# Mutating an antibody Fv against a phage tail protein

The target is a phage tail protein from Roseobacteraceae, possibly a single domain of it: MPETLITDTGERLLALATGSGAQVEITHIAIGDANGLAYDPSYDQTALVNEIARAPIELQSQVDANSWRVKVSFPATMQQAYVREIGAYDVDGNLVTIWAGLDVEPRQVGVVDYLIDHVLGFSRTAEGLLIVSAPDDETENFRMATTRMLAELAHQQFLQSEAIRAGLSAF

The starting Fv, with VH and VL each numbered sequentially: VH: QVQLQQSGAELARPGASVKLSCKATGYTFTDHSIQWVKQRPGQGMEWIGAINPNNGNPRYTQKFKGKATLTADKSSSTAFMQLRSLASEDSAVYYCARLDILQPPPLLDYWGQGTTLTVSS VL: QAVVTQESALTTSPGETVTLTCRSSTGAVRTGHQANWVQEKPDHLFTGLIGGTSNRAPGVPARFSGSLIGDKAALTITGAQTEDEAIYFCALTYQGHLVFGGGTKLTVL

Predicted starting complex, target first:
Amino acid sequence: MPETLITDTGERLLALATGSGAQVEITHIAIGDANGLAYDPSYDQTALVNEIARAPIELQSQVDANSWRVKVSFPATMQQAYVREIGAYDVDGNLVTIWAGLDVEPRQVGVVDYLIDHVLGFSRTAEGLLIVSAPDDETENFRMATTRMLAELAHQQFLQSEAIRAGLSAF
Amino acid sequence: QVQLQQSGAELARPGASVKLSCKATGYTFTDHSIQWVKQRPGQGMEWIGAINPNNGNPRYTQKFKGKATLTADKSSSTAFMQLRSLASEDSAVYYCARLDILQPPPLLDYWGQGTTLTVSS
Amino acid sequence: QAVVTQESALTTSPGETVTLTCRSSTGAVRTGHQANWVQEKPDHLFTGLIGGTSNRAPGVPARFSGSLIGDKAALTITGAQTEDEAIYFCALTYQGHLVFGGGTKLTVL
Repeated sequence: MPETLITDTGERLLALATGSGAQVEITHIAIGDANGLAYDPSYDQTALVNEIARAPIELQSQVDANSWRVKVSFPATMQQAYVREIGAYDVDGNLVTIWAGLDVEPRQVGVVDYLIDHVLGFSRTAEGLLIVSAPDDETENFRMATTRMLAELAHQQFLQSEAIRAGLSAF
Repeated sequence: QVQLQQSGAELARPGASVKLSCKATGYTFTDHSIQWVKQRPGQGMEWIGAINPNNGNPRYTQKFKGKATLTADKSSSTAFMQLRSLASEDSAVYYCARLDILQPPPLLDYWGQGTTLTVSS
Repeated sequence: QAVVTQESALTTSPGETVTLTCRSSTGAVRTGHQANWVQEKPDHLFTGLIGGTSNRAPGVPARFSGSLIGDKAALTITGAQTEDEAIYFCALTYQGHLVFGGGTKLTVL
């Protein structure tokens, strides 16, 4: 399982936000190749081992009070590499979270467009202290609304069937 | 034909510095990292560090921080290792090796012929 | 610091199967350690054989295979040949660094 952690810098930023009423603003996802040598991330890490690209988060959807689904893409025209580490950066360029691990299977970039679709989860103590600064994921929101609409239609169809059955039974 | 051609033998005095080279041919230099290894008789092999030629970003074992400096020149497809403050324990054969990082598990496949460094008082 | 341990020497005969092992001081060797096997022949001739535990380098004979056996990485030579007489090093990855074993001298008589 890949391991995600909040860095010491990320924890310090959350603590400052608690005291000031500010929020930690996540804006970018960076990918790195770790120079080909896998590692488990450390809390005192302030950068990726070898960052190969960084991009603003394109879309976000808040999943619950402490987690966001984020989407960011890297174009097929970038230099070929295998991604072994991913970091989330705030507006000021601080590394807040890092995802890496000895057992992480590297993902290829620079051949086809590479879409990161990832859930950033934080502890309950981060509730209200962190935001992801990106446009709403309208496709995800539409998917969820459509799913609810289909469930409601199925429920209404069930109620109509029960009403017919109950009506036949009264006669 | 991937080849790593290292510079010739070096003889140095204690306290001096030396710069060893590793010229890569037969592949795109910026696509793979270069590893540096020290071998002393009876001591086996020690990893010194690595450099990614694409961004020139080096990594070192703690033992070699401050001792070794890794650089790469894209235009000549050559990696370099500078060793400073030479002492007798720095006498060794030094190798460069390619780590193929465009494989999902990376592959330490091609090695240079080694450069012998002798530090004599 | 992690220590990688190999047999100091092994002897085999042509046609026999021999297995070299690579142990980690930190515990079981796993795929994340990205075990590499390198052959050293006389006059400092180094050739990469195996990377990522089991991926054979191009041009390496099929008799060389890599695996995990128990808590160790292993290099197996199936049908050893006289030209396989060499020193074999393993390297494991720890926190983005490589650590080499002491090497195994393989003698083929």

Every structure and every verdict on binding here comes from a computed prediction of the interface, not from a measurement.

## Step 1: VL Q34R

VL Gln34, in CDR-L1, hydrogen-bonds to the backbone of target Gly36 and Ala38. Predicted affinity following Q34R turns out lower.

The variant cannot be placed reliably on the target. Arginine is longer and lacks glutamine's hydrogen-bond acceptor, so it may fit this backbone poorly. The starting Fv remains the working design.

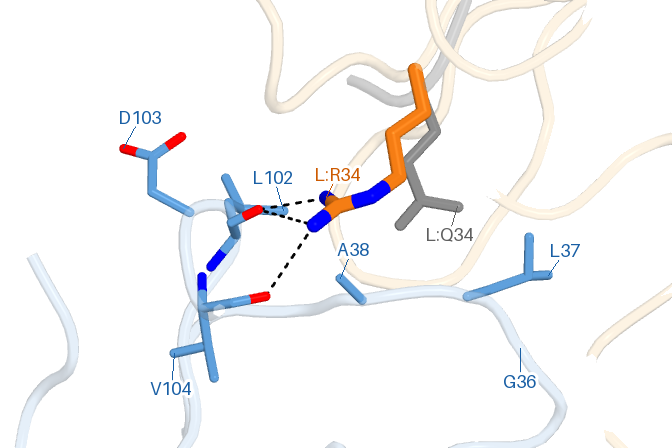
VL Q34R near target Gly36, Leu37 and Ala38, with the old side chain gray, the new one orange and target residues blue. Throughout, dashed lines are the polar contacts of just the one model drawn; the text counts only contacts that most of the models share.

## Step 2: VH I101L

VH Ile101, in CDR-H3, rests against target Gly36. The binder with I101L is a stronger predicted hit than the working design.

The leucine lies against target Asn35 instead, while VH Gln103 loses its backbone hydrogen bond to target Arg84. Moving the side chain's branch point outward may suit this loop better. The mutation is carried forward.

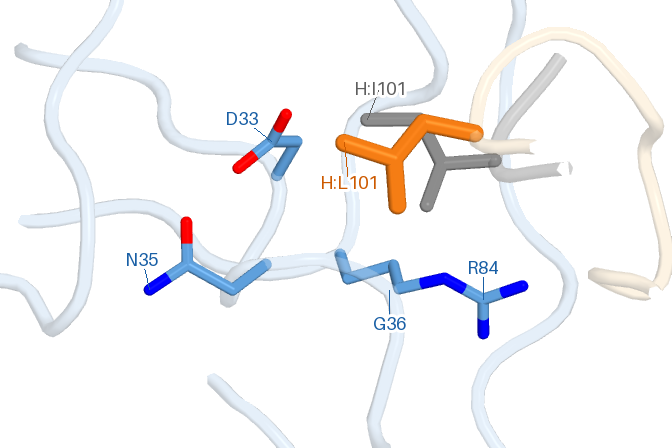
VH I101L beside target Asp33, Asn35, Gly36 and Arg84.

## Step 3: VH P104G

VH Pro104, in CDR-H3, contacts target Tyr82, and its backbone hydrogen-bonds to target Arg84. Modelled binding strength for the P104G variant seems about level with the working design.

Glycine keeps the backbone bond but gives up the tyrosine contact. Elsewhere, VL Arg30 gains a salt bridge to target Asp103, which may offset the loss. The mutation is not kept.

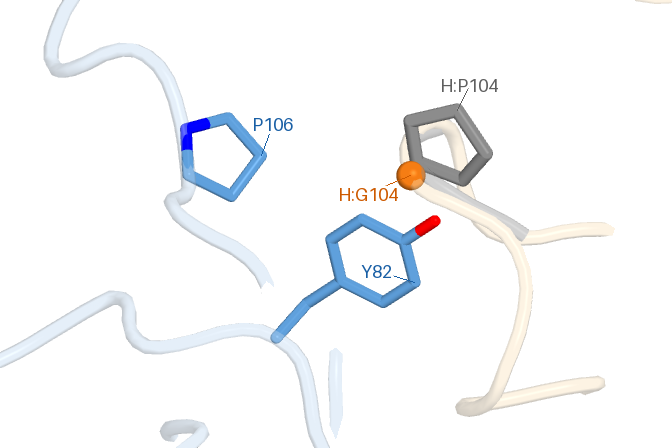
VH P104G beside target Tyr82 and Pro106.

## Step 4: VH N52Y + N54T + L101A

In CDR-H2, VH Asn52 hydrogen-bonds to target Asn35, and VH Asn54 grazes target Gln79. VH Leu101 also meets target Asn35. N52Y + N54T + L101A yields a binder expected to grip the target less firmly than the working design.

No dependable binding geometry emerges. Disturbing the partners of target Asn35 is a plausible cause, but no single mutation can be blamed. All three are dropped.

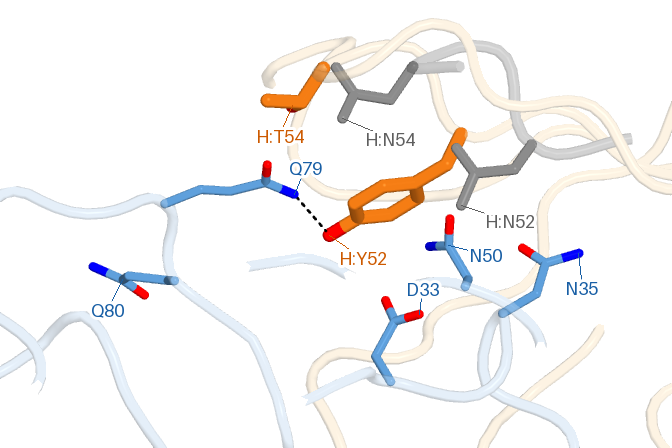
VH N52Y + N54T near target Asn35, Asn50 and Gln79.

## Step 5: VL Q34Y

Tyrosine replaces VL Gln34, the amide bonded to the backbone of target Gly36 and Ala38. Set against the working design, the Q34Y variant is predicted to bind far more weakly.

Its position on the target is uncertain. A rigid ring probably cannot reproduce the glutamine's hydrogen bonds, and glutamine stays.

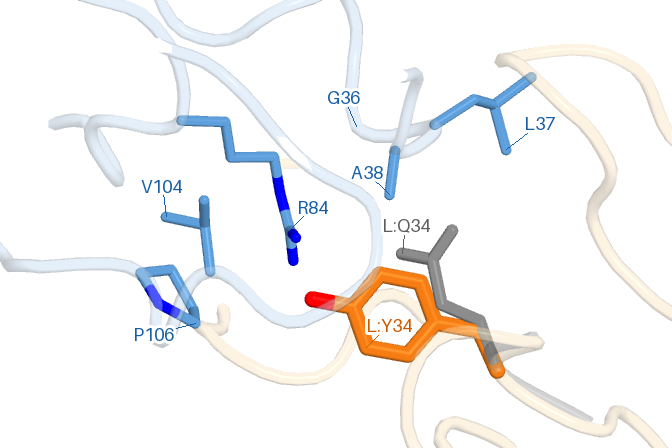
VL Q34Y, laid onto the earlier design's pose, near target Gly36, Ala38 and Arg84.

## Step 6: VL G32D

VL Gly32, in CDR-L1, only brushes target Ala38 and Leu102. Computed affinity following G32D turns out higher.

The aspartate packs against target Leu102. VL Thr93 also gains contact with target Ala38, and the VH Gln103 backbone regains its bond to target Arg84. These additions apparently outweigh placing a negative charge near target Asp40. G32D joins the working design.

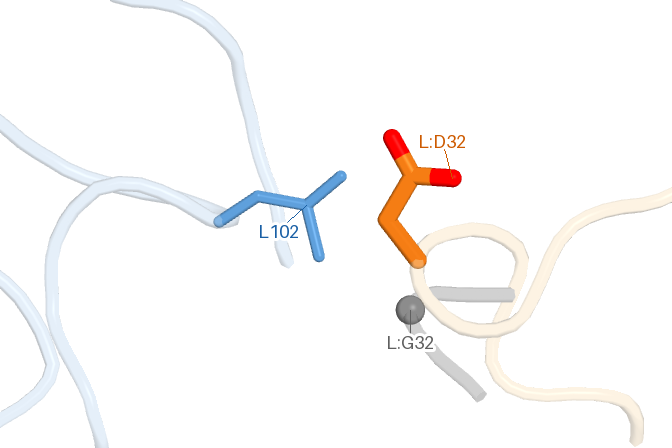
VL G32D beside target Leu102.

## Step 7: VL Q95V

VL Gln95, in CDR-L3, lies against target Asp40 and hydrogen-bonds to its backbone. With Q95V, the binder is a far weaker predicted hit than the working design.

The modelled complex is too uncertain to read. Valine is short and its side chain cannot hydrogen-bond, so it likely removes an anchor. It is discarded.

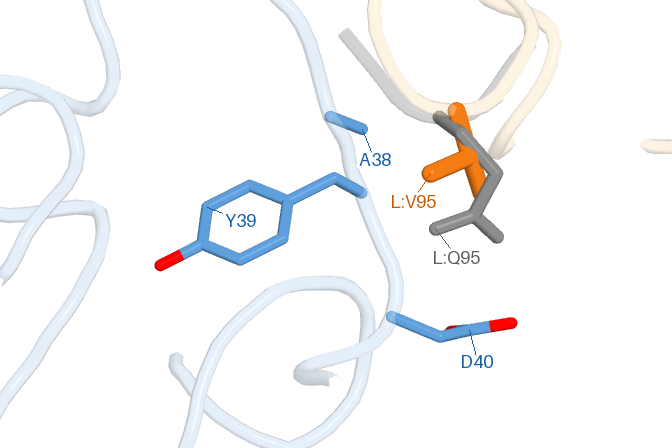
VL Q95V, laid onto the earlier design's pose, beside target Ala38, Tyr39 and Asp40.

## Step 8: VH L101F

VH Leu101 sits against target Asn35. Computed binding strength for the L101F variant seems lower than for the working design.

The ring spreads over target Asp33, Asn35 and Gly36, but VH Pro106 loses contact with target Arg84. The extra bulk may shift CDR-H3, so touching more of the target need not mean fitting it better. Leucine stays.

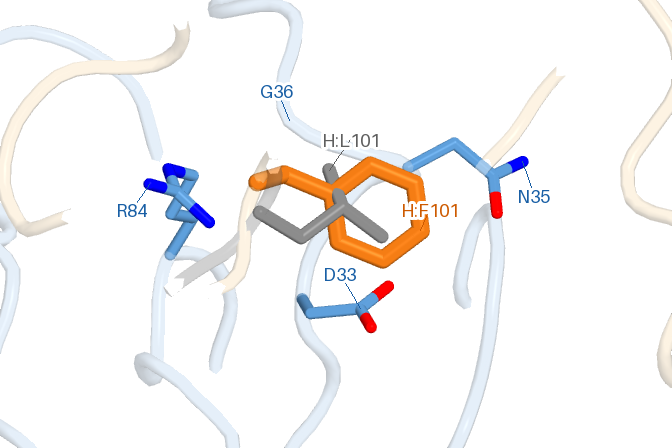
VH L101F beside target Asp33, Asn35, Gly36 and Arg84.

## Step 9: VH L102K + VH P104E + VL T93Q

In CDR-H3, VH Leu102 touches target Gln80 and Ala81, while VH Pro104 meets target Tyr82 and bonds through its backbone to target Arg84. In CDR-L3, VL Thr93 contacts target Leu37 and Ala38. L102K + P104E + T93Q yields a binder predicted to grip far more firmly than the working design.

The lysine hydrogen-bonds to target Gln79 and the backbone of target Gln80. The glutamate forms a salt bridge with target Arg84 and lies against target Tyr82 and Pro106. The glutamine still touches target Leu37 and now bonds to the backbone of target Ala38.

Elsewhere, VH Asn54 and Asn55 gain hydrogen bonds to target Asn50 and the target Val49 backbone, respectively. VH Leu99 leaves target Gly36, and VH Gln103 and Pro106 lose their contacts with target Arg84.

Longer polar side chains probably complement this polar surface better, though their individual contributions cannot be separated. All three are carried forward.

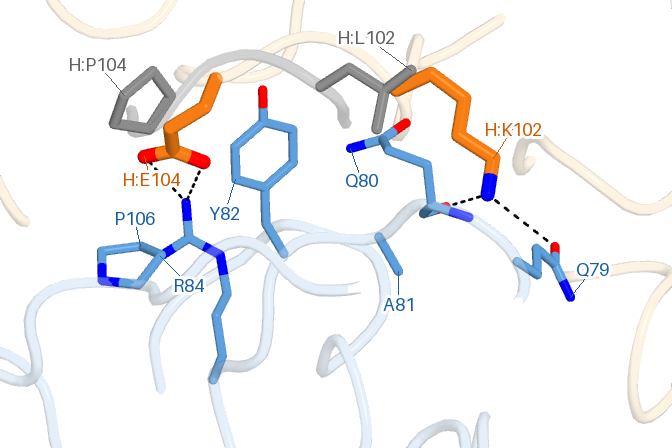
VH L102K + P104E beside target Gln79, Gln80, Tyr82 and Arg84.

## Step 10: VH N55Y + K102V + P106L

VH Asn55, in CDR-H2, hydrogen-bonds to target Val49 and Asn50. In CDR-H3, VH Lys102 bonds to target Gln79 and Gln80, and VH Pro106 rests on target Gly36. Against the working design, the N55Y + K102V + P106L variant is expected to bind far more weakly.

It finds no convincing placement. Lost hydrogen bonds or a less rigid CDR-H3 could be responsible. None of these mutations is kept.

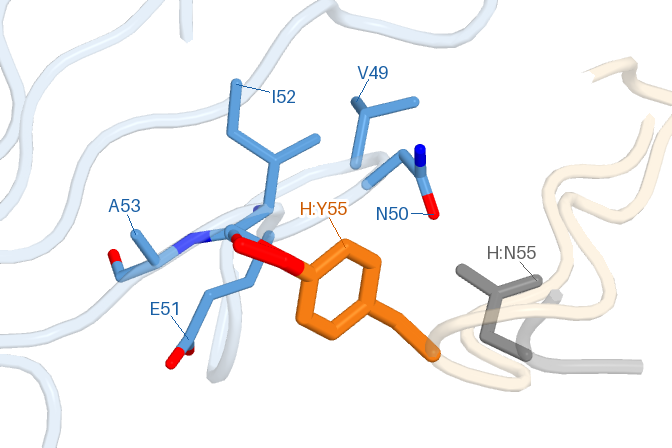
VH N55Y beside target Val49, Asn50 and Glu51.

## Step 11: VL Q93K

VL Gln93 touches target Leu37 and bonds to the backbone of target Ala38. Predicted affinity following Q93K turns out far lower.

No trustworthy contacts can be assigned. Threonine and glutamine, both accommodated here, are neutral, so burying a charge beside the target's leucine may be the cost. Glutamine is retained.

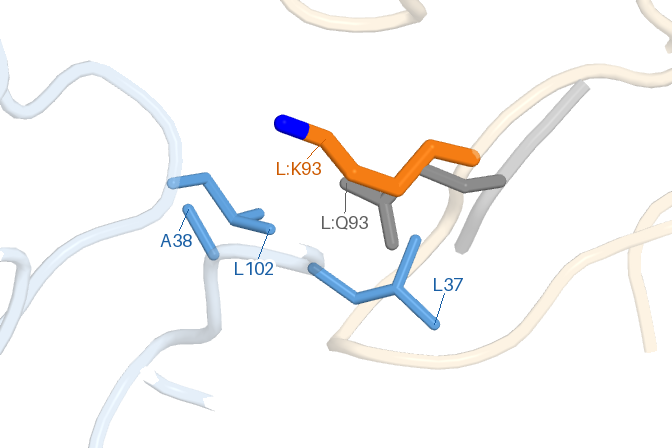
VL Q93K near target Leu37, Ala38 and Leu102.

## Step 12: VL Q95Y

VL Gln95 now lies against target Tyr39 and Asp40, bonding to both the backbone and side chain of the aspartate. The binder with Q95Y is a far weaker computed hit than the working design.

How it would sit is unresolved. Like valine, tyrosine lacks the flexible amide that this site appears to need. The working design is unchanged.

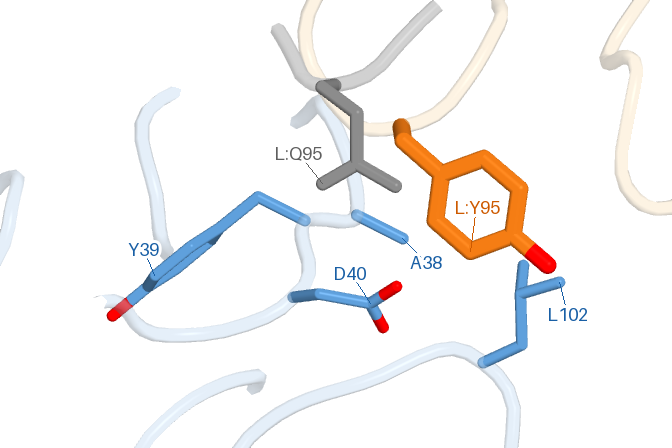
VL Q95Y near target Ala38, Tyr39 and Asp40.

## Step 13: VL Q34Y

This mutation returns in a background that includes steps 6 and 9. VL Gln34 still bonds to the backbone of target Gly36 and Ala38, and also touches target Leu37. Modelled binding strength for the Q34Y variant seems far lower than for the working design.

The tyrosine trades those contacts for a hydrogen bond to target Arg84. VH Leu99 and VL Gln93 gain contacts with target Gly36, as does VH Pro106 with target Arg84. These apparently cannot replace the original hold on the backbone, and the mutation is dropped.

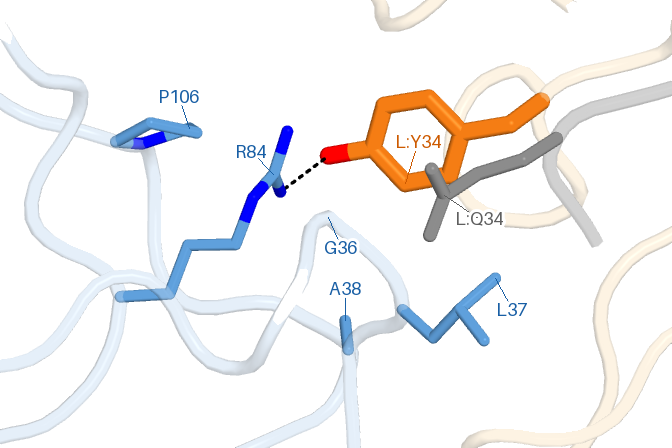
VL Q34Y beside target Gly36, Leu37, Ala38 and Arg84.

## Step 14: VL Q95E

Glutamate keeps the shape of VL Gln95 but turns the amide bonded to target Asp40 into an acid. Q95E yields a binder expected to grip far less firmly than the working design.

The glutamate keeps the bond to the target Asp40 backbone and touches target Leu102, but loses the side-chain bond and brings like charges together. VL Gly96 gains a backbone bond to target Ala38, while VH Lys102, VL Asp32 and VL Gln34 give up contacts. Repulsion probably compounds the loss of the amide. Glutamine stays.

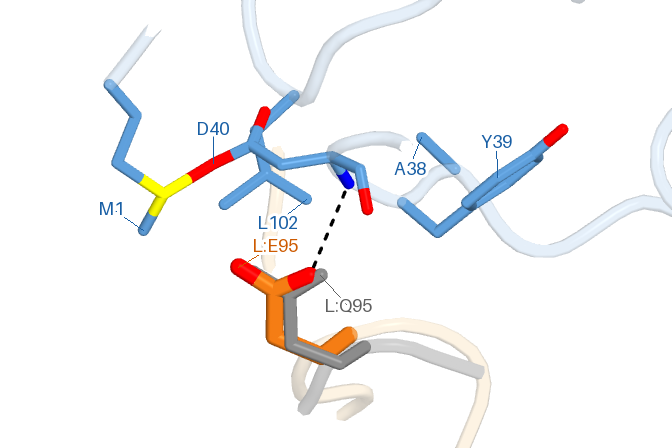
VL Q95E beside target Tyr39, Asp40 and Leu102.

## Step 15: VH D31P + VH K102R + VL L98V

VH Asp31, in CDR-H1, skims target Gln79, and VH Lys102 bonds to target Gln79 and Gln80. VL Leu98, in CDR-L3, presses against target Leu37. Compared with the working design, the D31P + K102R + L98V variant is predicted to bind far more weakly.

No reliable complex is available to explain why. Proline could distort its loop, arginine could misalign the hydrogen bonds, or valine could leave a gap. The set is discarded.

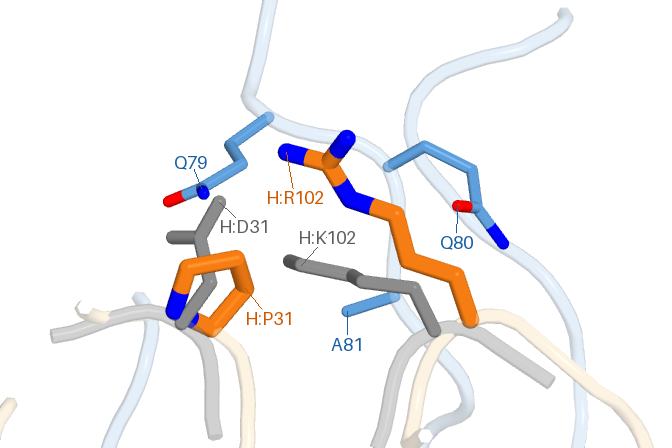
VH D31P + K102R near target Gln79, Gln80 and Ala81.

## The final design: VH I101L + L102K + P104E and VL G32D + T93Q

The best design overall is the one from step 9: VH: QVQLQQSGAELARPGASVKLSCKATGYTFTDHSIQWVKQRPGQGMEWIGAINPNNGNPRYTQKFKGKATLTADKSSSTAFMQLRSLASEDSAVYYCARLDLKQEPPLLDYWGQGTTLTVSS VL: QAVVTQESALTTSPGETVTLTCRSSTGAVRTDHQANWVQEKPDHLFTGLIGGTSNRAPGVPARFSGSLIGDKAALTITGAQTEDEAIYFCALQYQGHLVFGGGTKLTVL

Its predicted binding is far better than that of the starting Fv, with moderate confidence in the modelled interface.

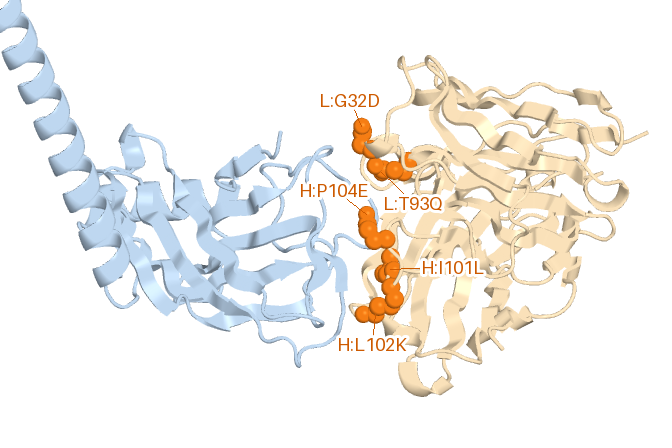
The final complex, with the target pale blue, the binder pale orange and the side chains that differ from the start as orange spheres.

## What this target wants from a binder

Along the target loop from Gly36 to Asp40, the predictions favor neutral amides that reach the backbone: VL Gln34, Gln93 and Gln95. They disfavor arginine or tyrosine at VL 34, lysine at VL 93, and valine, tyrosine or glutamate at VL 95. Aspartate is nevertheless preferred to glycine at VL 32, where it meets target Leu102.

Nonpolar contacts come from moderately sized side chains. VH Leu99 and VL Leu98 contact target Leu37, and VH Pro106 rests on target Gly36. At VH 101, beside target Asn35, leucine is favored over isoleucine and phenylalanine.

The predictions also favor VH Lys102 facing target Gln79 and Gln80, and VH Glu104 paired with target Arg84, though only as a set with VL Gln93. VH Asn52, Asn54 and Asn55 supply hydrogen bonds around target Asn35 and Asn50, and the combinations that replace them fare worse. Above all, the predictions argue against trading a well-placed amide for bulk or charge.